Scientist: The target is the arsenical resistance operon repressor from Bacillales.

Target sequence: MNGMKPVEIFKALGNDTRLQILEWLKDPEKHFSPQPEEVSDFQQAGVCVTQFHKKLNVTQSTASQHLTILLRAGLVTAKRHGRWTYYKRNEEAFHQLKGMIEHDV

Starting minibinder sequence: MKKKISKELAEKLVEFQKEIMAQVDPELAEEWYEELRKALESGKLSEFNLDLATVYAEDGYAEGVLTEEEFEALMDALQ

Here is the predicted structure of the unmutated complex.
Amino acid sequence: MNGMKPVEIFKALGNDTRLQILEWLKDPEKHFSPQPEEVSDFQQAGVCVTQFHKKLNVTQSTASQHLTILLRAGLVTAKRHGRWTYYKRNEEAFHQLKGMIEHDV
Amino acid sequence: MKKKISKELAEKLVEFQKEIMAQVDPELAEEWYEELRKALESGKLSEFNLDLATVYAEDGYAEGVLTEEEFEALMDALQ
């Protein structure tokens, strides 16, 4: 991520569902079910898209739209394993955001 | 995108997801839908648009909007 886009980031954070997703992604082992061996390490692989809609009790498409808003803002990263997309919290983005809030906002 | 998808399939995919985005964030729906539609028609997808199209195809298949044949065609084209 070569530059932070503050308005886009704050728009992405301005939603209770997206804040909940980010909170779960701080410690996915506590919040999500185990995944198959090839993607079992949440720190490497991320959390499968299918786990979010179940936990939020919404359709998969609804959960995915929240995740893509976070993805566009750079707050999560996405990686495809087989036929499914997996998401991780972008810790570097949050480190940079903390600095931006402290010094520029 | 390595293969073209039909205009009909691209429209089907985009229109389904536009309806969902309008429920999630109506202010973003129109812009993202047009961006993705243009990218799919041109075959020039940014990394974000490739991720978005892949996710949309997965969701459409999971929710019964896309047939298995349509889903396979999309996934093949996006490789």
């Amino acid at each position: 991520m070569n530059g932070m886009k503050p308005v886009e980031i704050f728009k992405a954070l301005g939603n209770d569902t997206r804040l909940q997703i980010l909170e779960w992604l701080k410690d996915p082992e506590k919040h999500f079910s185990p995944q198959p061996e090839e993607v079992s390490d949440f720190q490497q692989a991320g959390v499968c898209v299918t786990q979010f809609h179940k936990k939020l009790n919404v359709t998969q498409s609804t959960a995915s739209q929240h995740l893509t808003i976070l993805l566009r803002a750079g707050l999560v990263t996405a990686k495809r394993h087989g036929r499914w997309t997996y998401y991780k919290r972008n810790e570097e983005a949050f480190h940079q955001l903390k600095g931006m809030i402290e010094h520029d906002v | 995108m390595k293969k073209k998808i039909s205009k009909e399939l691209a429209e089907k995919l985009v229109e389904f997801q536009k309806e969902i985005m309008a429920q999630v964030d109506p202010e973003l729906a129109e812009e993202w839908y047009e961006e993705l539609r243009k990218a799919l028609e041109s075959g020039k997808l940014s990394e974000f648009n490739l991720d978005l199209a892949t996710v949309y195809a997965e969701d459409g298949y999971a929710e019964g909007v896309l047939t298995e044949e349509e889903f396979e065609a999309l996934m093949d084209a996006l490789q």

Colleague: All structures and binding effects here are computed predictions, not measurements.

Scientist: With the starting binder as our template, can the Glu35→Tyr/Ala62→Leu mutant out-bind it?

Colleague: No, it is predicted to fall short. In the template, Glu35 on helix 2 has no steady partner, and Ala62 on helix 3 only grazes target Gln60. The mutant cannot be placed reliably, so contacts don't explain the loss, and neither mutation can be singled out.

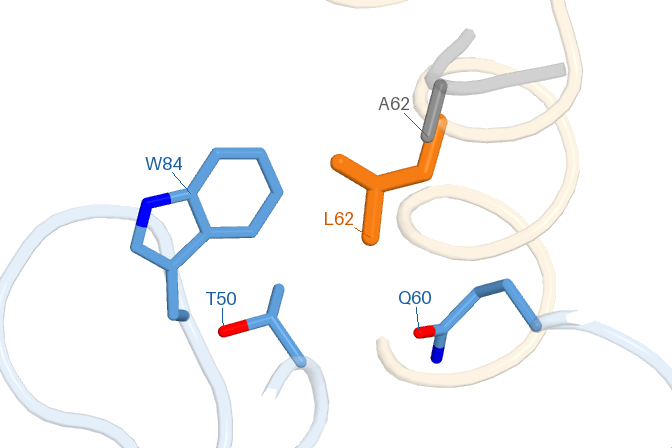
Ala62→Leu near target Thr50, Gln60 and Trp84, with the old side chain gray, the new one orange and target residues blue. These views use one predicted model apiece and draw its polar contacts as dashes; the text follows the consensus of the predictions, so the two can differ.

Scientist: Does Met75→Phe bring about stronger binding than the template's?

Colleague: No, predicted binding is about the same. On helix 4, methionine brushes target Arg80, while phenylalanine brushes target Gly82. One marginal contact replaces another, and binder Glu63 loses its hydrogen bond to the target's Gln60 backbone.

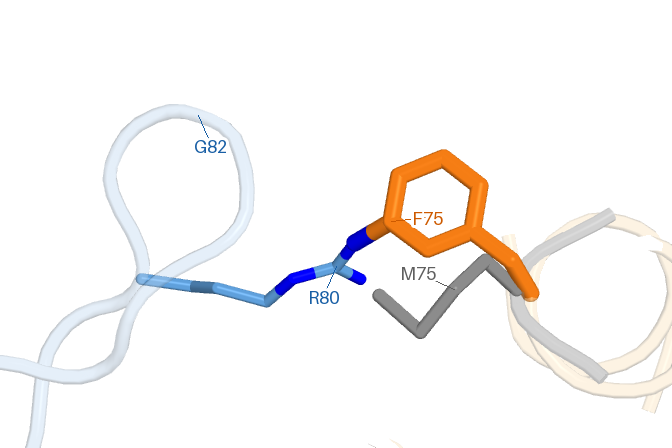
Met75→Phe beside target Arg80 and Gly82.

Scientist: What consequence does Met21→Leu/Asp59→Glu have?

Colleague: Predicted binding becomes weaker. The template's Met21, on helix 1, lies against target Gln65 and Ile69. Its Asp59, on helix 3, hydrogen-bonds to target Gln60 and Ser64 and sits against Ser61. The mutant has no dependable pose, and either mutation could be responsible.

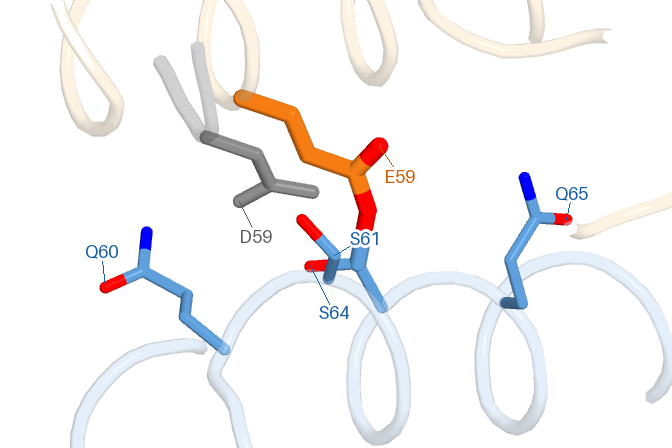
Asp59→Glu among target Gln60, Ser61, Ser64 and Gln65.

Scientist: Can Glu63→Arg beat the template?

Colleague: No, it falls short in the predictions. Binder Glu63 hydrogen-bonds to the backbone of target Gln60 and Ser61, and to that serine's side chain. Arginine's placement is uncertain, but it cannot accept hydrogen bonds as a carboxylate does, which probably matters here.

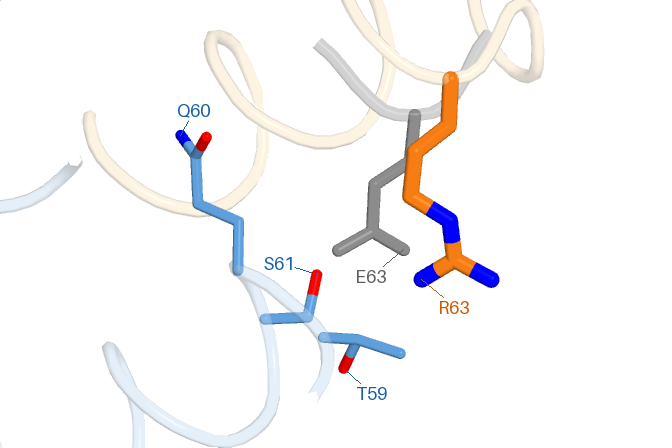
Glu63→Arg near target Thr59, Gln60 and Ser61.

Scientist: Does Asp59→Glu alone strengthen binding?

Colleague: No, modelled binding weakens, again without a trustworthy pose. Glutamate keeps the charge but adds a methylene, so it may be too long for the space by target Gln60, Ser61 and Ser64. This mutation could account for the earlier loss alongside Met21→Leu.

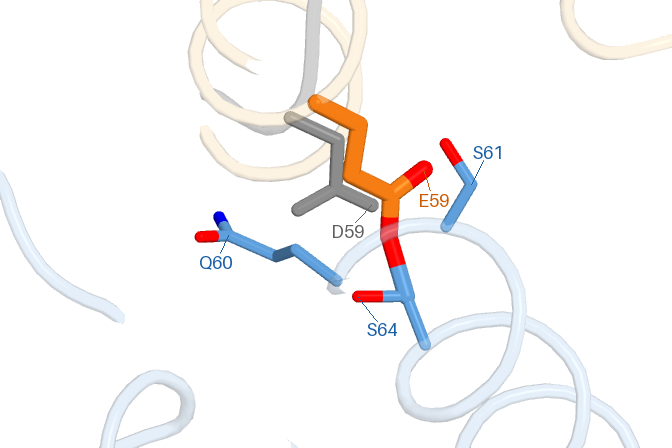
Asp59→Glu beside target Gln60, Ser61 and Ser64.

Scientist: What does Met21→Trp do to binding?

Colleague: Essentially nothing, by prediction. Tryptophan keeps methionine's contacts with target Gln65 and Ile69 and adds Thr68, which binder Phe48 now also reaches. Binder Tyr56, however, stops resting against target Gln65. The extra bulk seems tolerated without being useful.

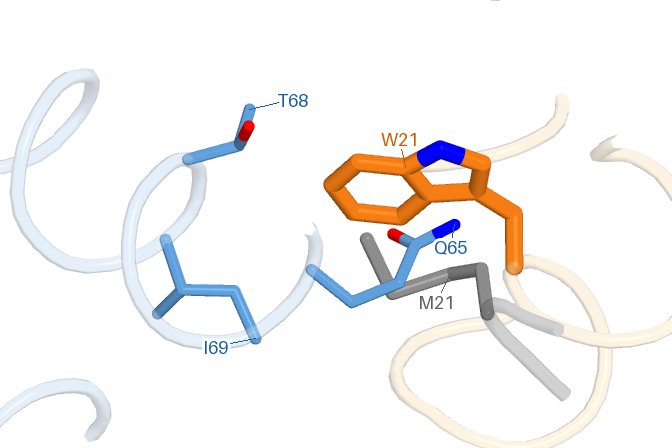
Met21→Trp with target Gln65, Thr68 and Ile69.

Scientist: Can the Met21→Glu mutant out-bind the template?

Colleague: No, a tie is predicted. Glutamate retains the packing, hydrogen-bonds to target Gln65 and forms a salt bridge with target Arg72. Other gains include binder Asp25 pairing with target Arg18. But binder Gln17 loses its hydrogen bonds to target Gln65, and binder Trp32 leaves target Thr68, so the changes may cancel.

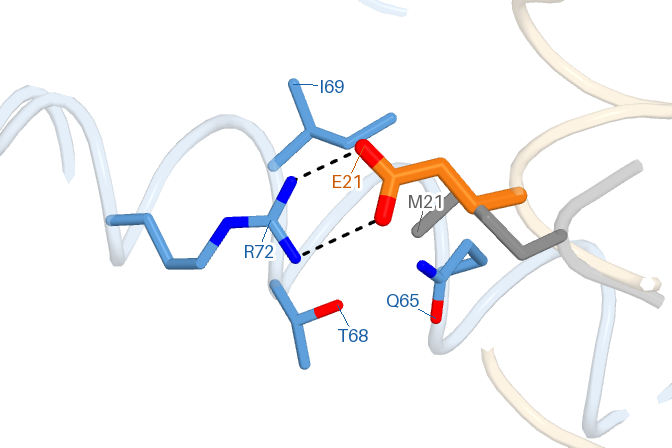
Met21→Glu with target Gln65, Thr68, Ile69 and Arg72.

Scientist: Does Ile20→Ser give stronger binding?

Colleague: Yes, stronger binding is predicted, and this becomes the template. On helix 1, isoleucine presses a hydrocarbon side chain against the target's polar Ser61 and Gln65. Serine still touches the glutamine and hydrogen-bonds to Ser61, while binder Phe48 gains target Thr68. A small hydroxyl group plausibly suits this patch, at least in this template.

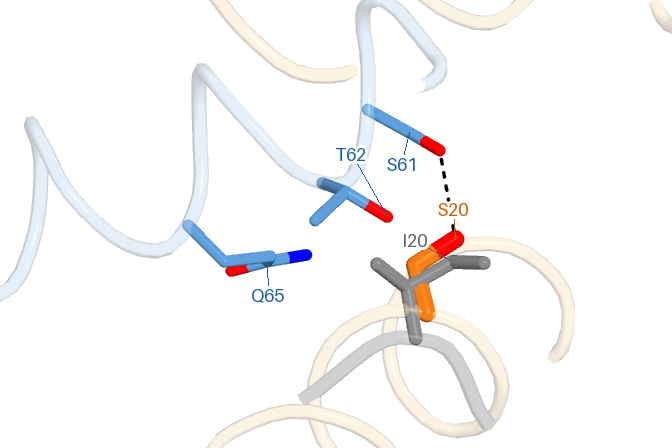
Ile20→Ser facing target Ser61, Thr62 and Gln65.

Scientist: What is the consequence of Tyr33→Ser?

Colleague: Predicted binding becomes much stronger, so the mutation is kept. The tyrosine, on helix 2, hydrogen-bonds to target Gln65, whereas serine makes no lasting contact. The binder shifts: its Ser20 now hydrogen-bonds to that glutamine, its Trp32 lies against it, and its Glu47 meets target Arg80, though some helix 1 packing goes. Removing the ring may let the binder settle more favorably.

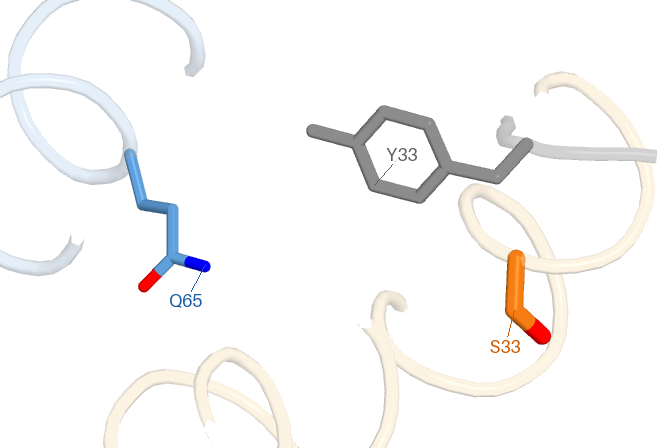
Tyr33→Ser near target Gln65.

Scientist: Can Asp51→Ile improve on this template?

Colleague: Yes, it is predicted to bind more strongly, and it carries forward. On helix 3, aspartate forms a salt bridge with target Arg80 and a hydrogen bond with Thr85. Isoleucine trades both for contact with target Leu71. The pose shifts again, restoring the helix 1 packing and undoing the contacts just gained. Hydrophobic contact and reseating apparently outweigh the lost polar bonds.

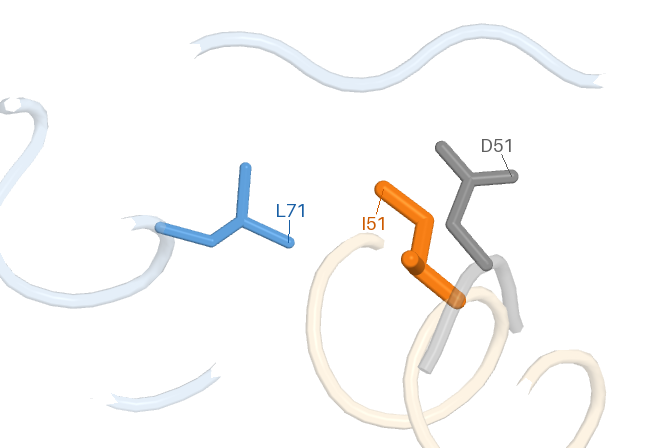
Asp51→Ile beside target Leu71, with the old binder laid onto the new pose.

Scientist: Does Val55→Phe/Glu58→Gln bring about tighter binding?

Colleague: No, computed binding weakens sharply. Both sit on helix 3. Phenylalanine extends valine's contact with target Thr85 to Val49, Thr68 and Tyr87. Glutamine stays against target Trp84 and bonds to the Arg83 backbone, but loses glutamate's salt bridge to target Arg80 and hydrogen bonds to Thr85. Binder Glu68 also loses its bridge to target Arg83. The broken polar network, crowding by the ring, or both could be responsible.

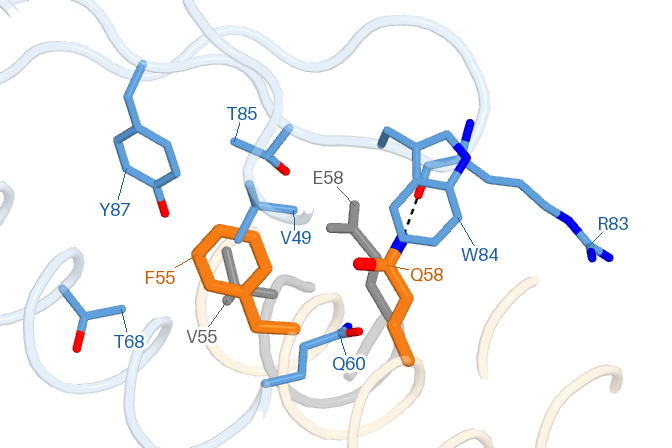
Val55→Phe/Glu58→Gln among target Val49, Thr68, Arg83, Trp84, Thr85 and Tyr87.

Scientist: How does Ser20→Thr/Tyr56→Gln affect binding?

Colleague: It is predicted to strengthen, making this the template. Threonine rests against target Ser61 and hydrogen-bonds to Gln65, reversing serine's arrangement. On helix 3, glutamine keeps tyrosine's hydrogen bond to target Gln65 without the ring's packing. Less bulk there may help, but the two mutations share the credit.

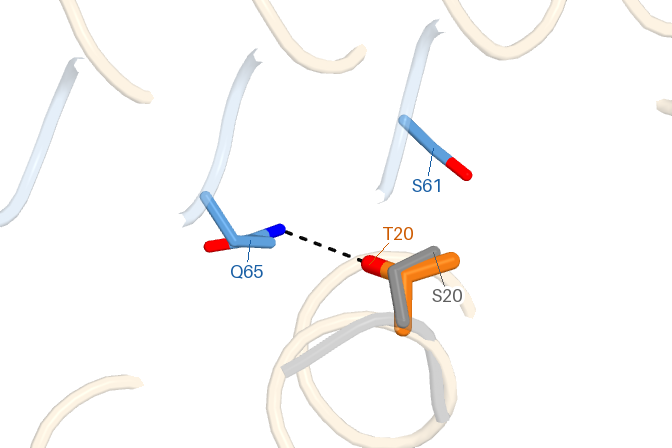
Ser20→Thr with target Ser61 and Gln65.

Scientist: Can the Tyr61→Leu mutant out-bind that template?

Colleague: No, it ties in the predictions. Either side chain only skims target Arg83, so this helix 3 position appears peripheral.

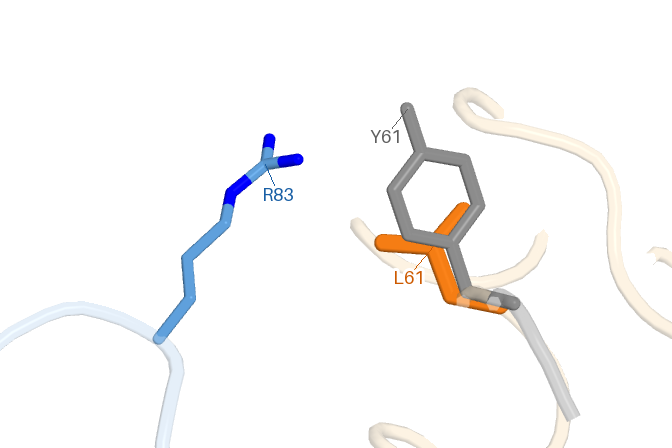
Tyr61→Leu near target Arg83.

Scientist: Does Gln17→Met/Asp59→Ala strengthen binding?

Colleague: No, expected binding roughly matches the template's. Binder position 17 hardly reaches target Gln65 either way. Alanine gives up aspartate's hydrogen bonds to target Gln60 and Ser64 but still nestles against Gln60 and Ser61. Given glutamate's result, fitting this space may matter more than bonding there, although alanine is not tested alone.

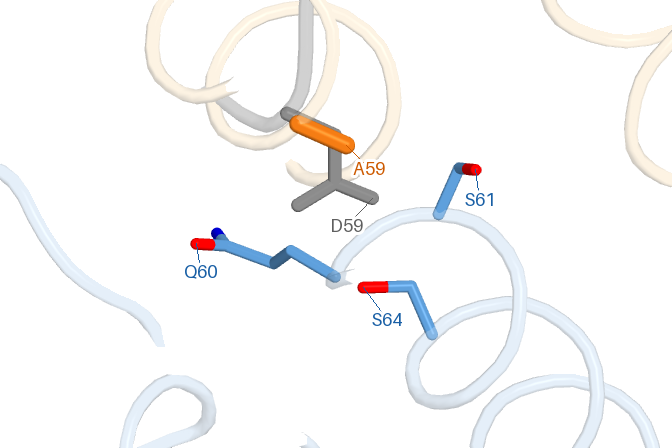
Asp59→Ala beside target Gln60, Ser61 and Ser64.

Scientist: What effect does Glu35→Asp have?

Colleague: Predicted binding is about unchanged. In this template, Glu35 forms a salt bridge with target Arg72, which the shorter aspartate loses. The bridge seems to contribute little, perhaps because water competes for both charges.

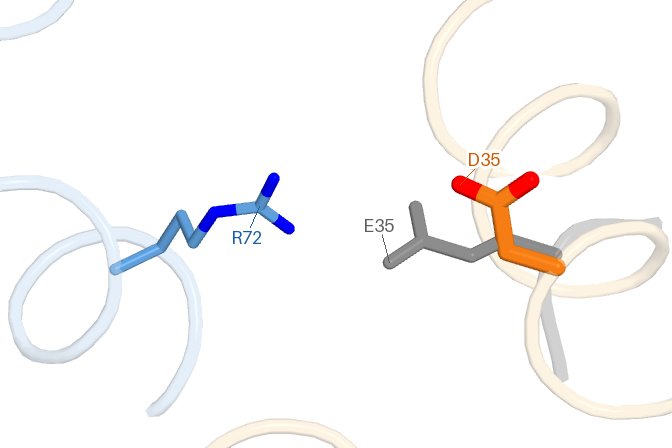
Glu35→Asp near target Arg72.

Scientist: Can Gln56→Ser outdo the template?

Colleague: No, modelled binding is level. Serine scarcely reaches target Gln65, so glutamine's hydrogen bond to it disappears, and that bond looks dispensable.

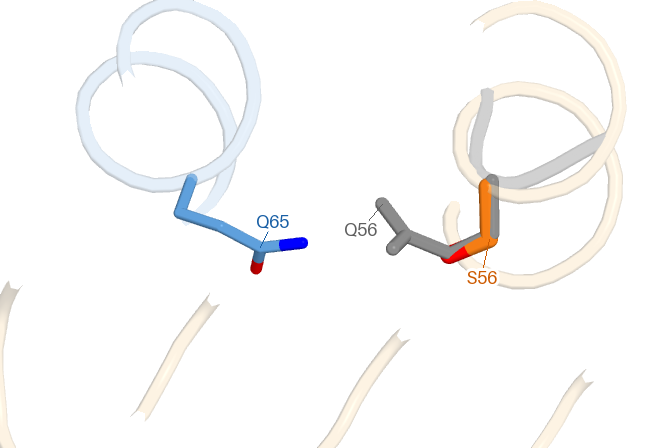
Gln56→Ser near target Gln65.

Scientist: Does Gln17→Phe/Thr20→Ile give stronger binding?

Colleague: No, predicted binding stays about the same. Phenylalanine turns a glancing contact with target Gln65 into packing. Isoleucine lies against target Ser61 and Gln65 but loses threonine's hydrogen bond, while binder Glu63 gains packing against that serine. The added packing may offset the lost bond.

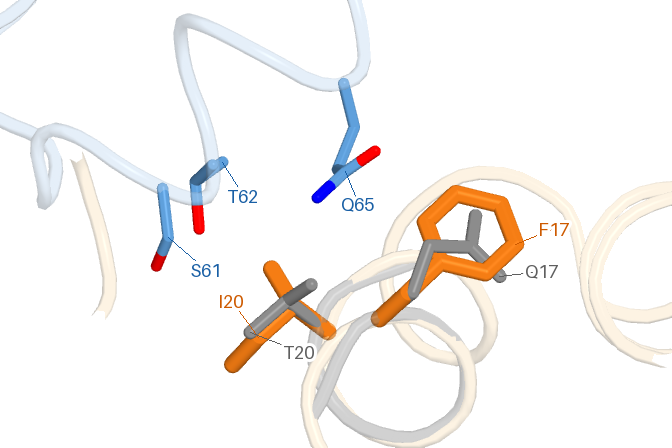
Gln17→Phe/Thr20→Ile facing target Ser61, Thr62 and Gln65.

Scientist: Which design comes out best overall?

Colleague: The template carrying Ile20→Thr/Tyr33→Ser/Asp51→Ile/Tyr56→Gln. It is predicted to bind far better than the start, with a confidently modelled interface.

Its sequence: MKKKISKELAEKLVEFQKETMAQVDPELAEEWSEELRKALESGKLSEFNLILATVQAEDGYAEGVLTEEEFEALMDALQ

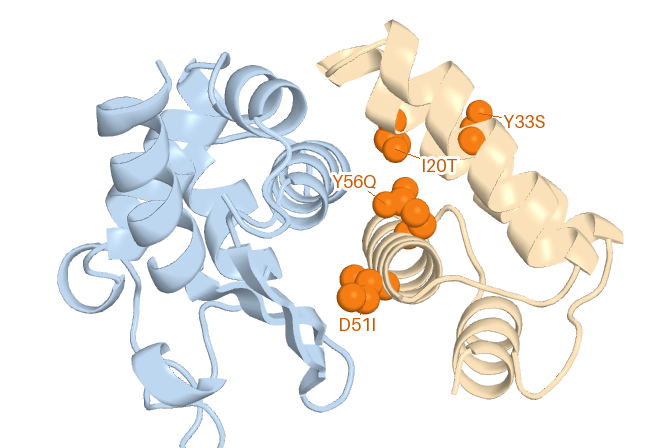
The final complex, with the target pale blue, the binder pale orange and side chains that differ from the start as orange spheres.

Scientist: So what does this target want from a binder?

Colleague: The predictions favor hydrophobic side chains along the target helix bearing Thr68, Ile69 and Leu71, supplied by binder Met21, Leu28, Trp32, Phe48, Ile51 and Leu52, though position 21 also accepts glutamate. Around target Ser61 and Gln65, they favor a small residue at binder position 33 and serine or threonine at 20, although isoleucine ties when paired with Phe17. Glutamine or serine serves at 56.

On binder helix 3, they favor keeping Glu63 against the backbone of target Gln60 and Ser61, a short side chain at binder position 59, and binder Val55 and Glu58 against the target strand bearing Trp84 and Thr85. They argue against glutamate at binder position 59, arginine at 63, and phenylalanine at 55 combined with glutamine at 58.